Researcher: The target is the protein component of ribonuclease P, with this sequence: MSAYRLPKSGRLRGQKKIQELFKRGSSFYLQPFRVVFLKTTGTEAGHQVLFSVSKRDFKKATSRNRIKRLMKEAYRLNQNHISSLPELQIAYIYTAKEWPDFSLIQEKLIESFGRLKQYVEKS

The starting minibinder is: QLREEAKRLYRELDELFDELEKRGLDEETRQGLELYTIAQDSFDDYVDALDESDDDDDDDDDDDDDDDDDEDLIEFREVLDTLQDILNQ

Predicted starting complex, target first:
Amino acid sequence: MSAYRLPKSGRLRGQKKIQELFKRGSSFYLQPFRVVFLKTTGTEAGHQVLFSVSKRDFKKATSRNRIKRLMKEAYRLNQNHISSLPELQIAYIYTAKEWPDFSLIQEKLIESFGRLKQYVEKS
Amino acid sequence: QLREEAKRLYRELDELFDELEKRGLDEETRQGLELYTIAQDSFDDYVDALDESDDDDDDDDDDDDDDDDDEDLIEFREVLDTLQDILNQ
């Protein structure tokens, strides 16, 4: 049984939830990501995360899907870094114009977890 | 064919966002980024459902997941309708 699979329940989805995230969430920029997040009081079984890639810099859907898969994989492999935090809704938006490699995505994703921990501790 | 319909729906979405950009609702604005994020997520859900169906051989298994696939398509069409409504304002 793979411990790295991102289950369907760990995906942030739905127009209402995404609208609430953008309306009420906080954000920060950590190249190559813009990160939007919201601390929730829900009873979900963990964090809900979505990944997006800027249309401005990557016009082809196939290109955006490839980058999104890299981000999903990096998150799947490293999500235990934030499993102890209170439940969050998170959007990672890839905003750089350069093609990423997996090592960079993984490194910066892990760095973003540190930023999320700091935010939750300040609250 | 399901792949051809997905390509048509993607082109429709792409055209709607081009029109939104002409109106200043692009990813640099809060509203444009929100709308794009919703649409991309909903479209990806729809495409993921199609890829899993296409990838696996078109078996004639009766598939309880039809409700999930229909739900993804319905959600995506609702997103397209929302974008069109904004453009009609």
């Amino acid at each position: 049984m793979s411990a790295y699979r991102l289950p369907k329940s760990g995906r942030l989805r739905g127009q209402k939830k995404i609208q609430e995230l953008f309306k009420r969430g906080s954000s920060f920029y950590l190249q190559p990501f813009r990160v939007v997040f919201l601390k929730t009081t829900g009873t979900e079984a963990g964090h809900q995360v979505l990944f997006s890639v800027s249309k401005r810099d990557f016009k082809k859907a196939t290109s955006r899907n490839r980058i999104k898969r890299l981000m999903k994989e990096a998150y799947r492999l490293n999500q235990n870094h934030i499993s102890s935090l209170p439940e969050l809704q998170i959007a990672y938006i890839y905003t750089a114009k350069e093609w990423p490699d997996f090592s960079l995505i993984q490194e910066k994703l892990i760095e973003s977890f540190g930023r999320l921990k700091q935010y939750v501790e300040k609250s | 064919q399901l792949r051809e319909e997905a390509k048509r729906l993607y082109r429709e979405l792409d055209e709607l966002f081009d029109e939104l950009e002409k109106r200043g609702l692009d990813e640099e604005t809060r509203q444009g980024l929100e709308l794009y994020t919703i649409a991309q997520d909903s479209f990806d859900d729809y495409v993921d459902a199609l890829d899993e169906s296409d990838d696996d051989d078109d078996d004639d298994d009766d598939d309880d997941d039809d409700d999930d696939d229909d739900e993804d398509l319905i959600e995506f069409r609702e997103v397209l309708d929302t974008l069109q409504d904004i453009l009609n304002q």

Modeller: All the structures and binding effects here are computed predictions, not experimental measurements.

Researcher: What do R30D and D44E do in the binder's second helix?

Modeller: This mutant is predicted to bind more weakly, so the start remains the incumbent. Binder Asp44 originally forms a salt bridge with target Lys68, while binder Arg30 grazes target Phe22 and Lys23. The mutant cannot be placed reliably, so neither the charge reversal nor the longer acid can be singled out.

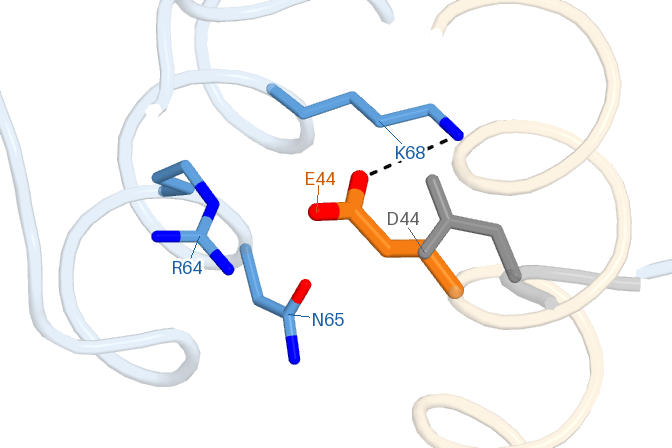
D44E is shown with target Arg64, Asn65 and Lys68, with the old side chain gray, the new one orange and target residues blue. Here and below, any dashes link polar atoms that lie close in one sampled model; the text counts only contacts that most of the models share.

Researcher: And Y36L, with D72N in the third helix?

Modeller: The modelled interface deteriorates sharply, leaving no dependable binding geometry. Binder Tyr36 normally hydrogen-bonds to the target's Val53 backbone and Arg64 and rests against its Lys55, while binder Asp72 pairs with target Arg13. Leucine lacks the hydroxyl and asparagine the charge, so either loss could matter.

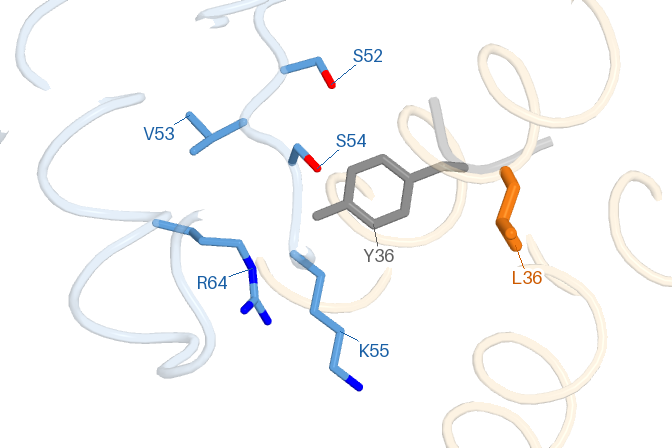
Y36L is shown with target Ser52, Val53, Ser54, Lys55 and Arg64.

Researcher: How about D44Q with D68E?

Modeller: They are expected to reduce affinity. Neutral glutamine cannot keep the salt bridge to target Lys68, whereas binder Asp68, in the third helix, has no lasting contact to lose. That suggests position 44 is responsible, although the mutant's placement is uncertain.

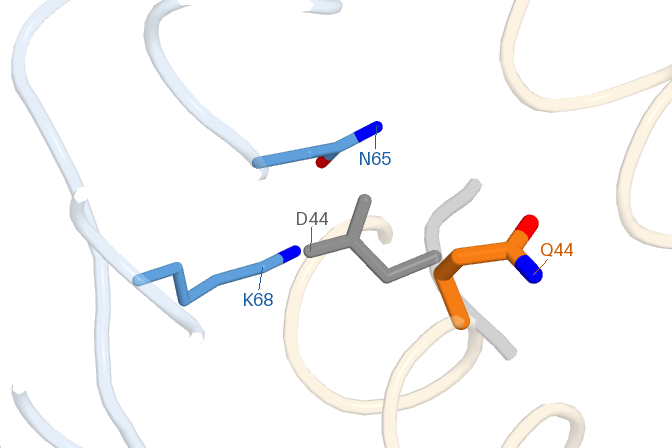
D44Q appears beside target Asn65 and Lys68.

Researcher: What happens with D44L and D48L, one helical turn apart?

Modeller: The pair is predicted to impair binding, and no clear arrangement emerges. Leucines replace the acid paired with target Lys68 and another that brushes target Lys72. Hydrophobic side chains plausibly suit this positively charged patch poorly.

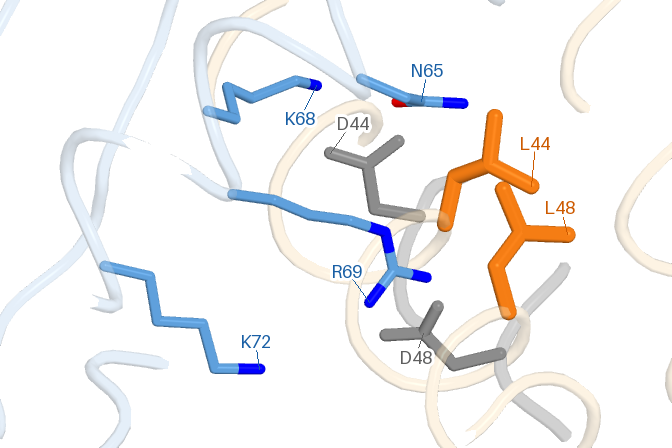
D44L and D48L are drawn with target Asn65, Lys68, Arg69 and Lys72.

Researcher: What about T37V and D41N, also in the second helix?

Modeller: This mutant is predicted to bind more tightly and becomes the incumbent. Valine swaps threonine's hydroxyl for a methyl, keeping contact with target Phe22 and Leu50 and adding target Ile93, a natural match for a hydrophobic patch. Binder Asn41 gives up a salt bridge to target Arg11 but hydrogen-bonds to the target's Leu12 backbone and touches its Leu50 as well as Ile18. Elsewhere, binder Asp26 gains a salt bridge to target Arg56, and binder Gln40 leaves target Lys68. Either replacement could supply the benefit.

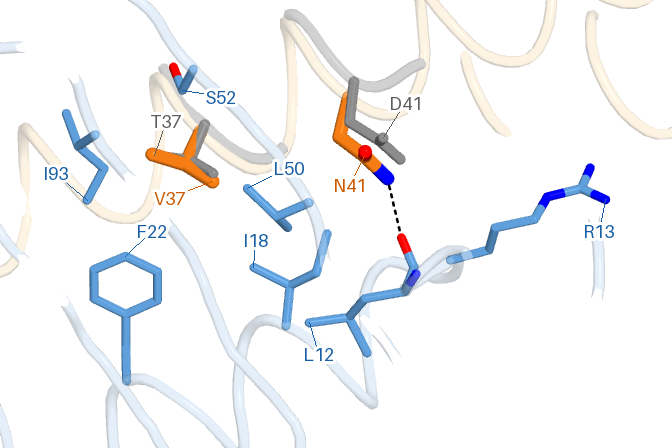
T37V and D41N appear among target Leu12, Arg13, Ile18, Phe22, Leu50 and Ile93.

Researcher: What follows from E21Y in the first helix and I38M in the second?

Modeller: Together they are expected to reduce affinity. Binder Met38 meets the same target residues as isoleucine, Gln15, Ile18 and Gln19, while binder Tyr21 loses glutamate's glancing contact with target Arg56. The cost may be indirect, since binder Glu27 lets go of target Ser54 and binder Asp14 stops leaning on target Lys55.

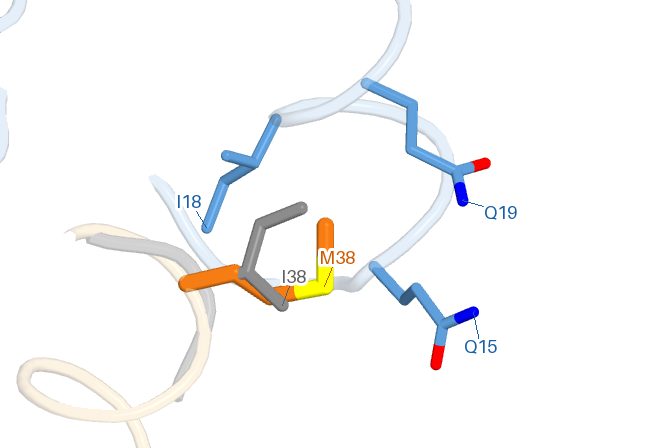
I38M is shown with target Gln15, Ile18 and Gln19.

Researcher: And R30I, V37W and N41D together?

Modeller: The mutant is predicted to bind far more weakly, with no trustworthy placement. Tryptophan may be too bulky where valine fits against target Phe22, Leu50 and Ile93. The other replacements also put hydrogen bonds at risk, from binder Arg30 and Asn41 to the target backbone at Phe22 and Leu12, respectively.

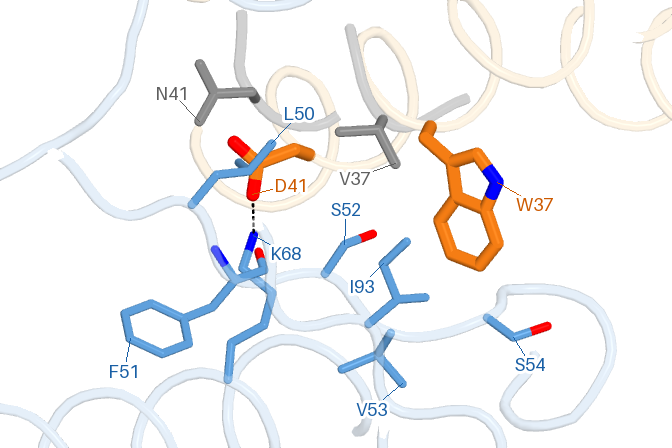
N41D and V37W are drawn with target residues including Leu50, Phe51, Lys68 and Ile93.

Researcher: How do E34P, N41T and D48R fare?

Modeller: Predicted binding is about the same, and the incumbent stays. Binder Pro34 keeps target Phe22 but loses target Gln19, and binder Thr41 lacks the bond to target Leu12. Binder Arg48 trades a salt bridge for like charges, near target Arg11 and Lys72. However, the binder shifts, and its Asp65 and Asp68 pair with target Arg11 and Arg13, which may compensate.

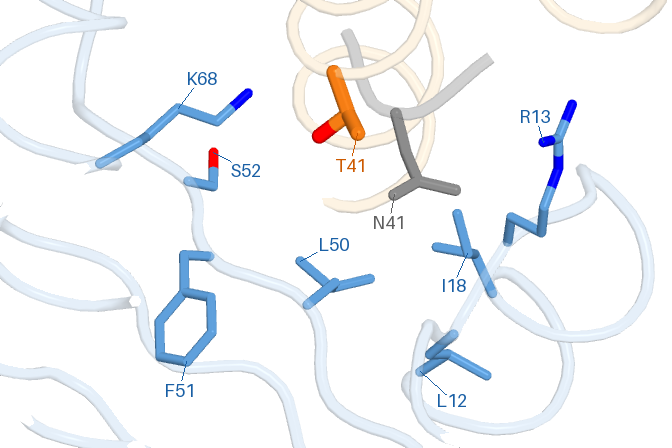
N41T appears with target residues including Leu12, Ile18, Leu50, Phe51 and Lys68.

Researcher: What if Y10E, in the first helix, accompanies D44E?

Modeller: The modelled interface improves, and both replacements are carried forward. Binder Glu44, one methylene longer than aspartate, reaches target Lys72 as well as Lys68. Binder Glu10 still touches target Ala61 but loses tyrosine's hydrogen bond to target Arg64. The added salt bridge is a plausible benefit, though D44E is not isolated here and fares worse alongside R30D.

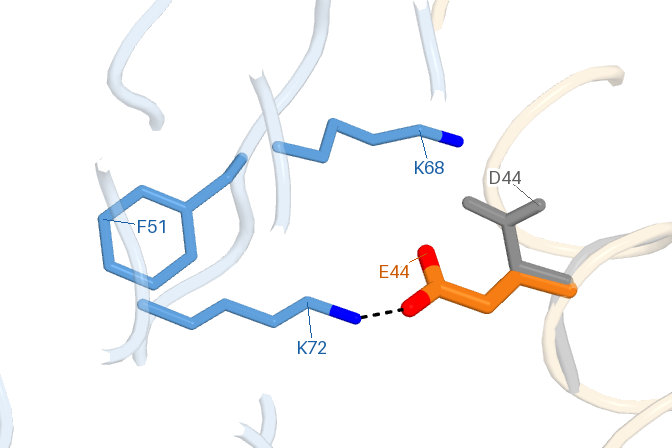
D44E is shown with target Phe51, Lys68 and Lys72.

Researcher: What about L33A in the second helix and E75F in the third?

Modeller: They are predicted to impair binding severely, and the new contacts cannot be assigned. Alanine is probably too small to replace leucine against target Phe22, Arg34 and Ile93. Phenylalanine also replaces a glutamate that lies against target Gly14 and hydrogen-bonds to the target's Gln15 backbone.

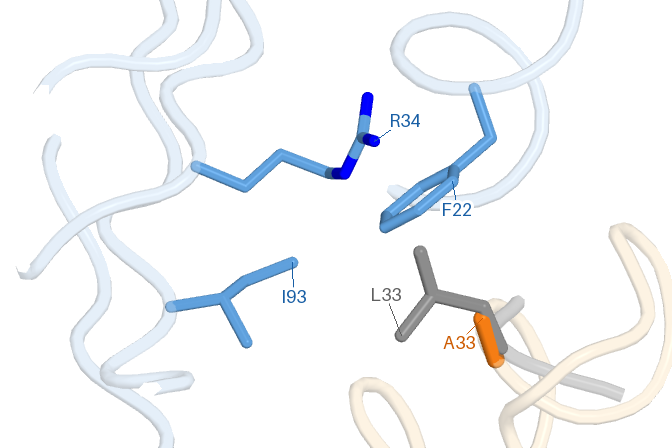
L33A is drawn beside target Phe22, Arg34 and Ile93.

Researcher: And L33I with Y36D?

Modeller: These are expected to reduce affinity greatly. Binder Ile33, which branches closer to the backbone than leucine, no longer reaches target Ile93. Binder Asp36 still touches target Lys55 but loses the hydrogen bond to the target's Val53 backbone. Target Lys55 also switches its salt bridge from binder Asp18 to Asp14. Shape and reach seem important here.

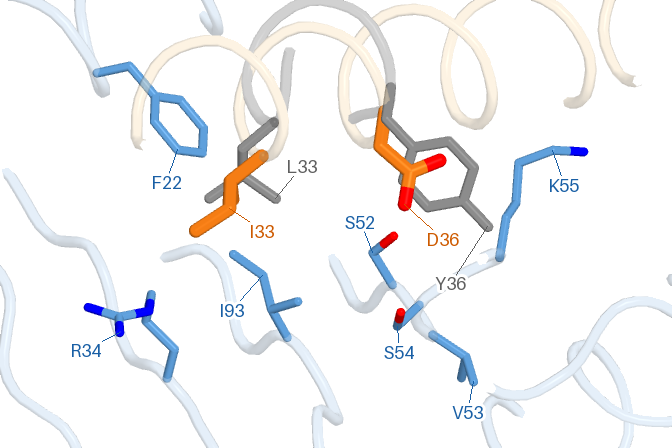
Y36D and L33I appear with target residues including Phe22, Arg34, Val53, Lys55 and Ile93.

Researcher: What do R30K and N41H do?

Modeller: The modelled interface deteriorates markedly. Both hydrogen bonds to the target backbone survive, but binder Lys30 loses arginine's packing against target Phe22, and binder His41 rests on target Leu50 instead of Ile18. Altered packing may contribute, though these modest changes do not fully explain so large an effect.

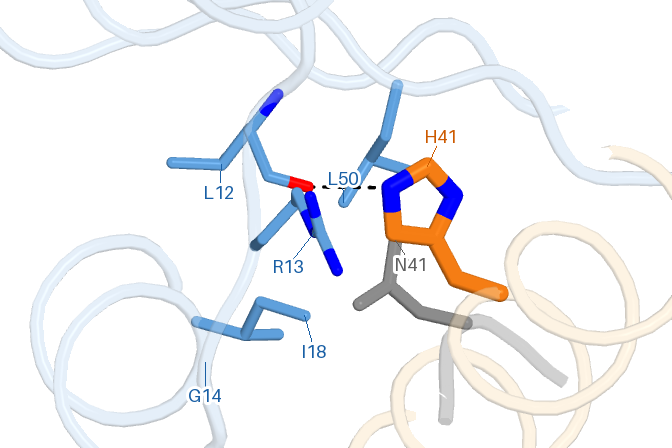
N41H is shown with target Leu12, Arg13, Gly14, Ile18 and Leu50.

Researcher: How about R30E and D48E?

Modeller: Expected affinity hardly changes, so neither is kept. Binder Glu48 preserves the salt bridge to target Arg11, while binder Glu30 loses arginine's contacts with target Phe22. Those contacts appear dispensable in this setting.

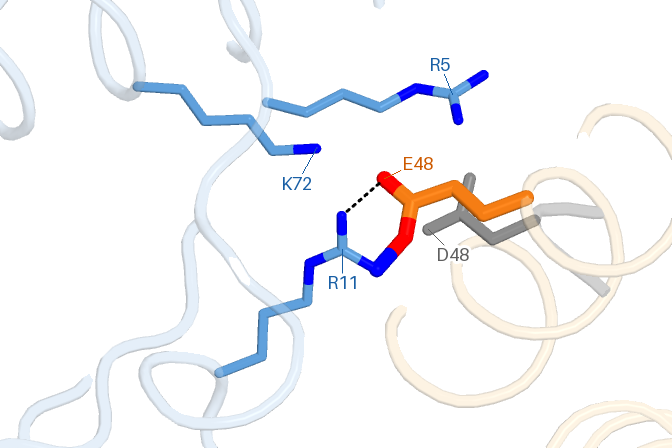
D48E is drawn with target Arg5, Arg11 and Lys72.

Researcher: And R30W alone?

Modeller: It is predicted to improve binding, and this mutant becomes the incumbent. Binder Trp30 retains both the backbone hydrogen bond and the packing at target Phe22, and extends across target Ser27, Arg34 and Val36. Its indole combines a hydrogen-bond donor with a broad, flat surface, which probably outweighs the lost packing between binder Asp45 and target Arg13. Here the credit belongs to a single replacement.

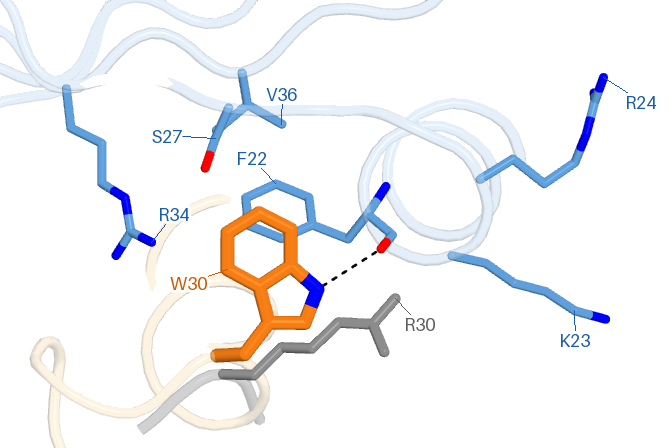
R30W appears among target Phe22, Lys23, Arg24, Ser27, Arg34 and Val36.

Researcher: What comes of L33H, with D58N in a loop?

Modeller: That mutant is predicted to bind much more weakly. Binder His33 still meets target Phe22 and Ile93, and binder position 58 loses only a faint touch on target Met1. Binder Trp30 slips off target Arg34, although binder Gln40 gains a hydrogen bond to target Ser52. A likely cost is placing a polar ring against a hydrophobic patch.

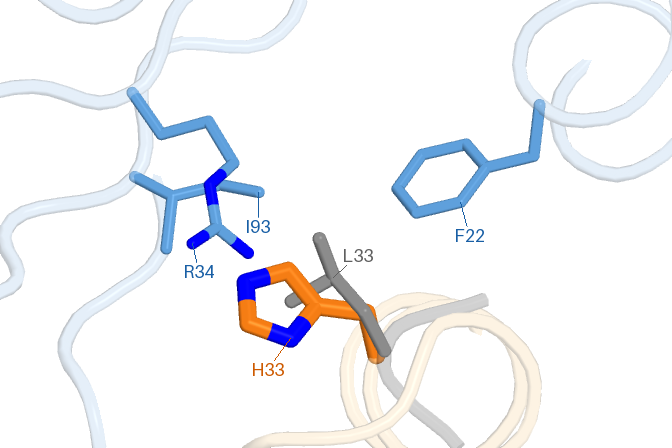
L33H is shown with target Phe22, Arg34 and Ile93.

Researcher: What about D26G, E34M and D68E?

Modeller: They are expected to enhance affinity, and all three enter the incumbent. Binder Met34 lies against target Gln19 and Phe22 as glutamate does, but its nonpolar chain may suit the aromatic ring better. In the binder's loop, Gly26 gives up the salt bridge to target Arg56, while binder Glu68 only skims target Lys8. Hydrogen bonds to the target backbone at Lys55 and Arg56 also disappear, so the contacts alone do not explain the gain.

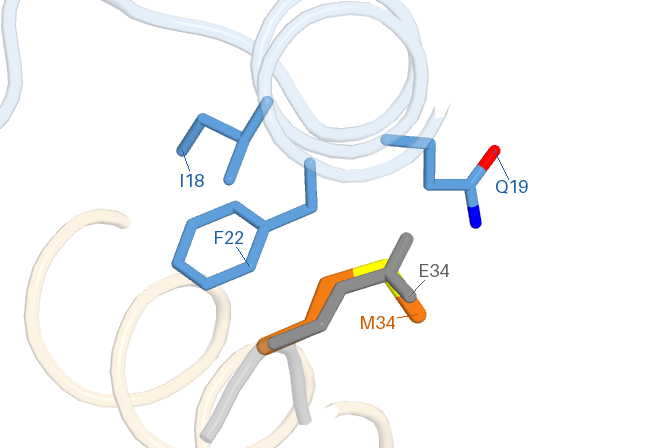
E34M is drawn beside target Ile18, Gln19 and Phe22.

Researcher: And K7R, in the first helix, with D48I?

Modeller: The modelled interface is about as good as before, and the incumbent stands. Neither side chain at binder position 7 engages the target consistently. Binder Ile48 loses the salt bridge to target Arg11, suggesting that this pairing contributes little.

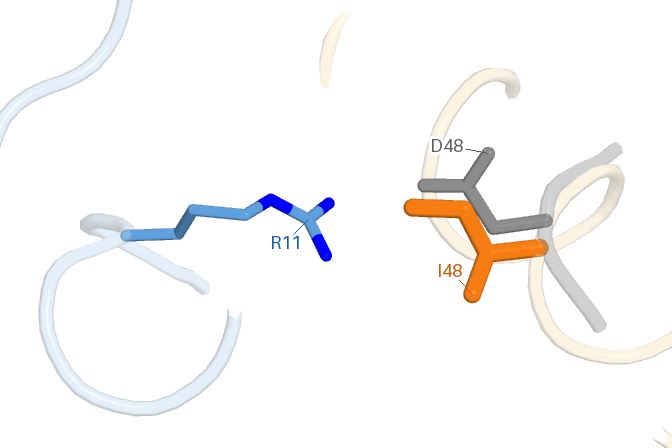
D48I appears next to target Arg11.

Researcher: How do E52D and E78A fare?

Modeller: Predicted affinity is essentially unchanged, and neither is adopted. Binder Asp52, in the second helix, gains a salt bridge to target Arg5, while position 78, in the third, makes no lasting contact either way. An extra charge pair need not help, perhaps because both partners must shed water.

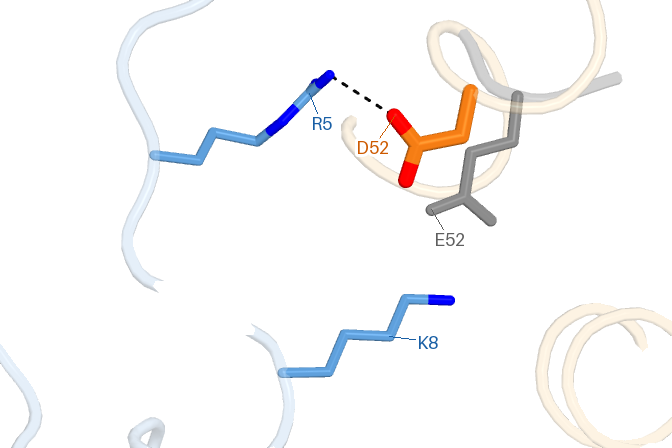
E52D is shown with target Arg5 and Lys8.

Researcher: What happens with E27D, I38F and N41H?

Modeller: The combination is predicted to impair binding substantially. In the binder's loop, Asp27 keeps the hydrogen bond to target Ser54 and pairs with target Arg56, but loses the bond to the target's Lys55 backbone. Binder Phe38 still contacts target Gln15 and Ile18, while binder His41 keeps its backbone bond and adds packing against target Leu12 and Leu50. The rings may crowd this region. Both mutants containing N41H fare badly, though neither isolates it.

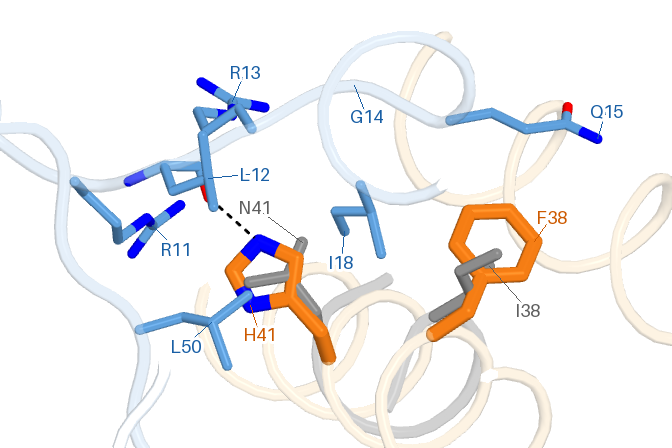
N41H and I38F appear with target residues including Leu12, Gln15, Ile18 and Leu50.

Researcher: Which design is best overall?

Modeller: The incumbent carrying Y10E, D26G, R30W, E34M, T37V, D41N, D44E and D68E is predicted to bind far more tightly than the start, with a confidently modelled interface. Its sequence is: QLREEAKRLERELDELFDELEKRGLGEETWQGLMLYVIAQNSFEDYVDALDESDDDDDDDDDDDDDDEDDEDLIEFREVLDTLQDILNQ

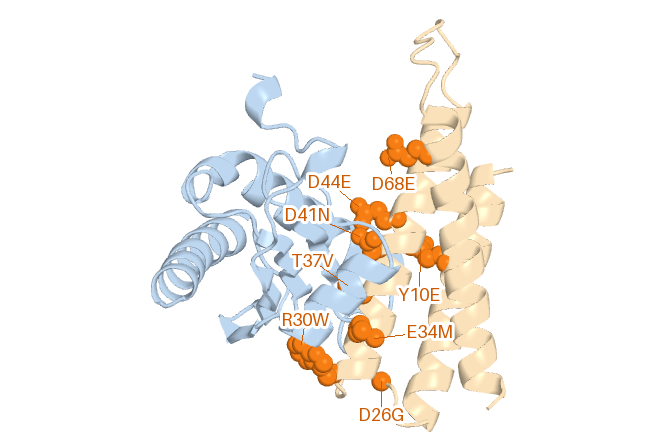
The final complex shows the target in pale blue and the binder in pale orange, with side chains that differ from the start as orange spheres.

Researcher: What does this target want from a binder?

Modeller: The predictions favor a second helix that presents a hydrophobic face to target Ile18, Phe22, Leu50 and Ile93. On the binder, that means a broad aromatic at 30, leucine at 33, methionine at 34, compact valine at 37 and isoleucine at 38. Binder Tyr36 and Asn41 anchor this face through hydrogen bonds to the target backbone, joined by Glu27 and Glu75.

Around it, the predictions favor acids facing basic residues: binder Asp14 and Asp18 near target Arg64 and Lys55, binder Glu44 between target Lys68 and Lys72, and binder Asp45 and Asp72 beside target Arg13. Binder position 48 appears tolerant.

They disfavor mutants that shrink, rebranch or add polarity to binder Leu33, remove Tyr36, neutralize position 44, or put tryptophan at 37 or histidine at 41. Only R30W is assessed alone, so the other preferences are inferred from contacts and combined replacements.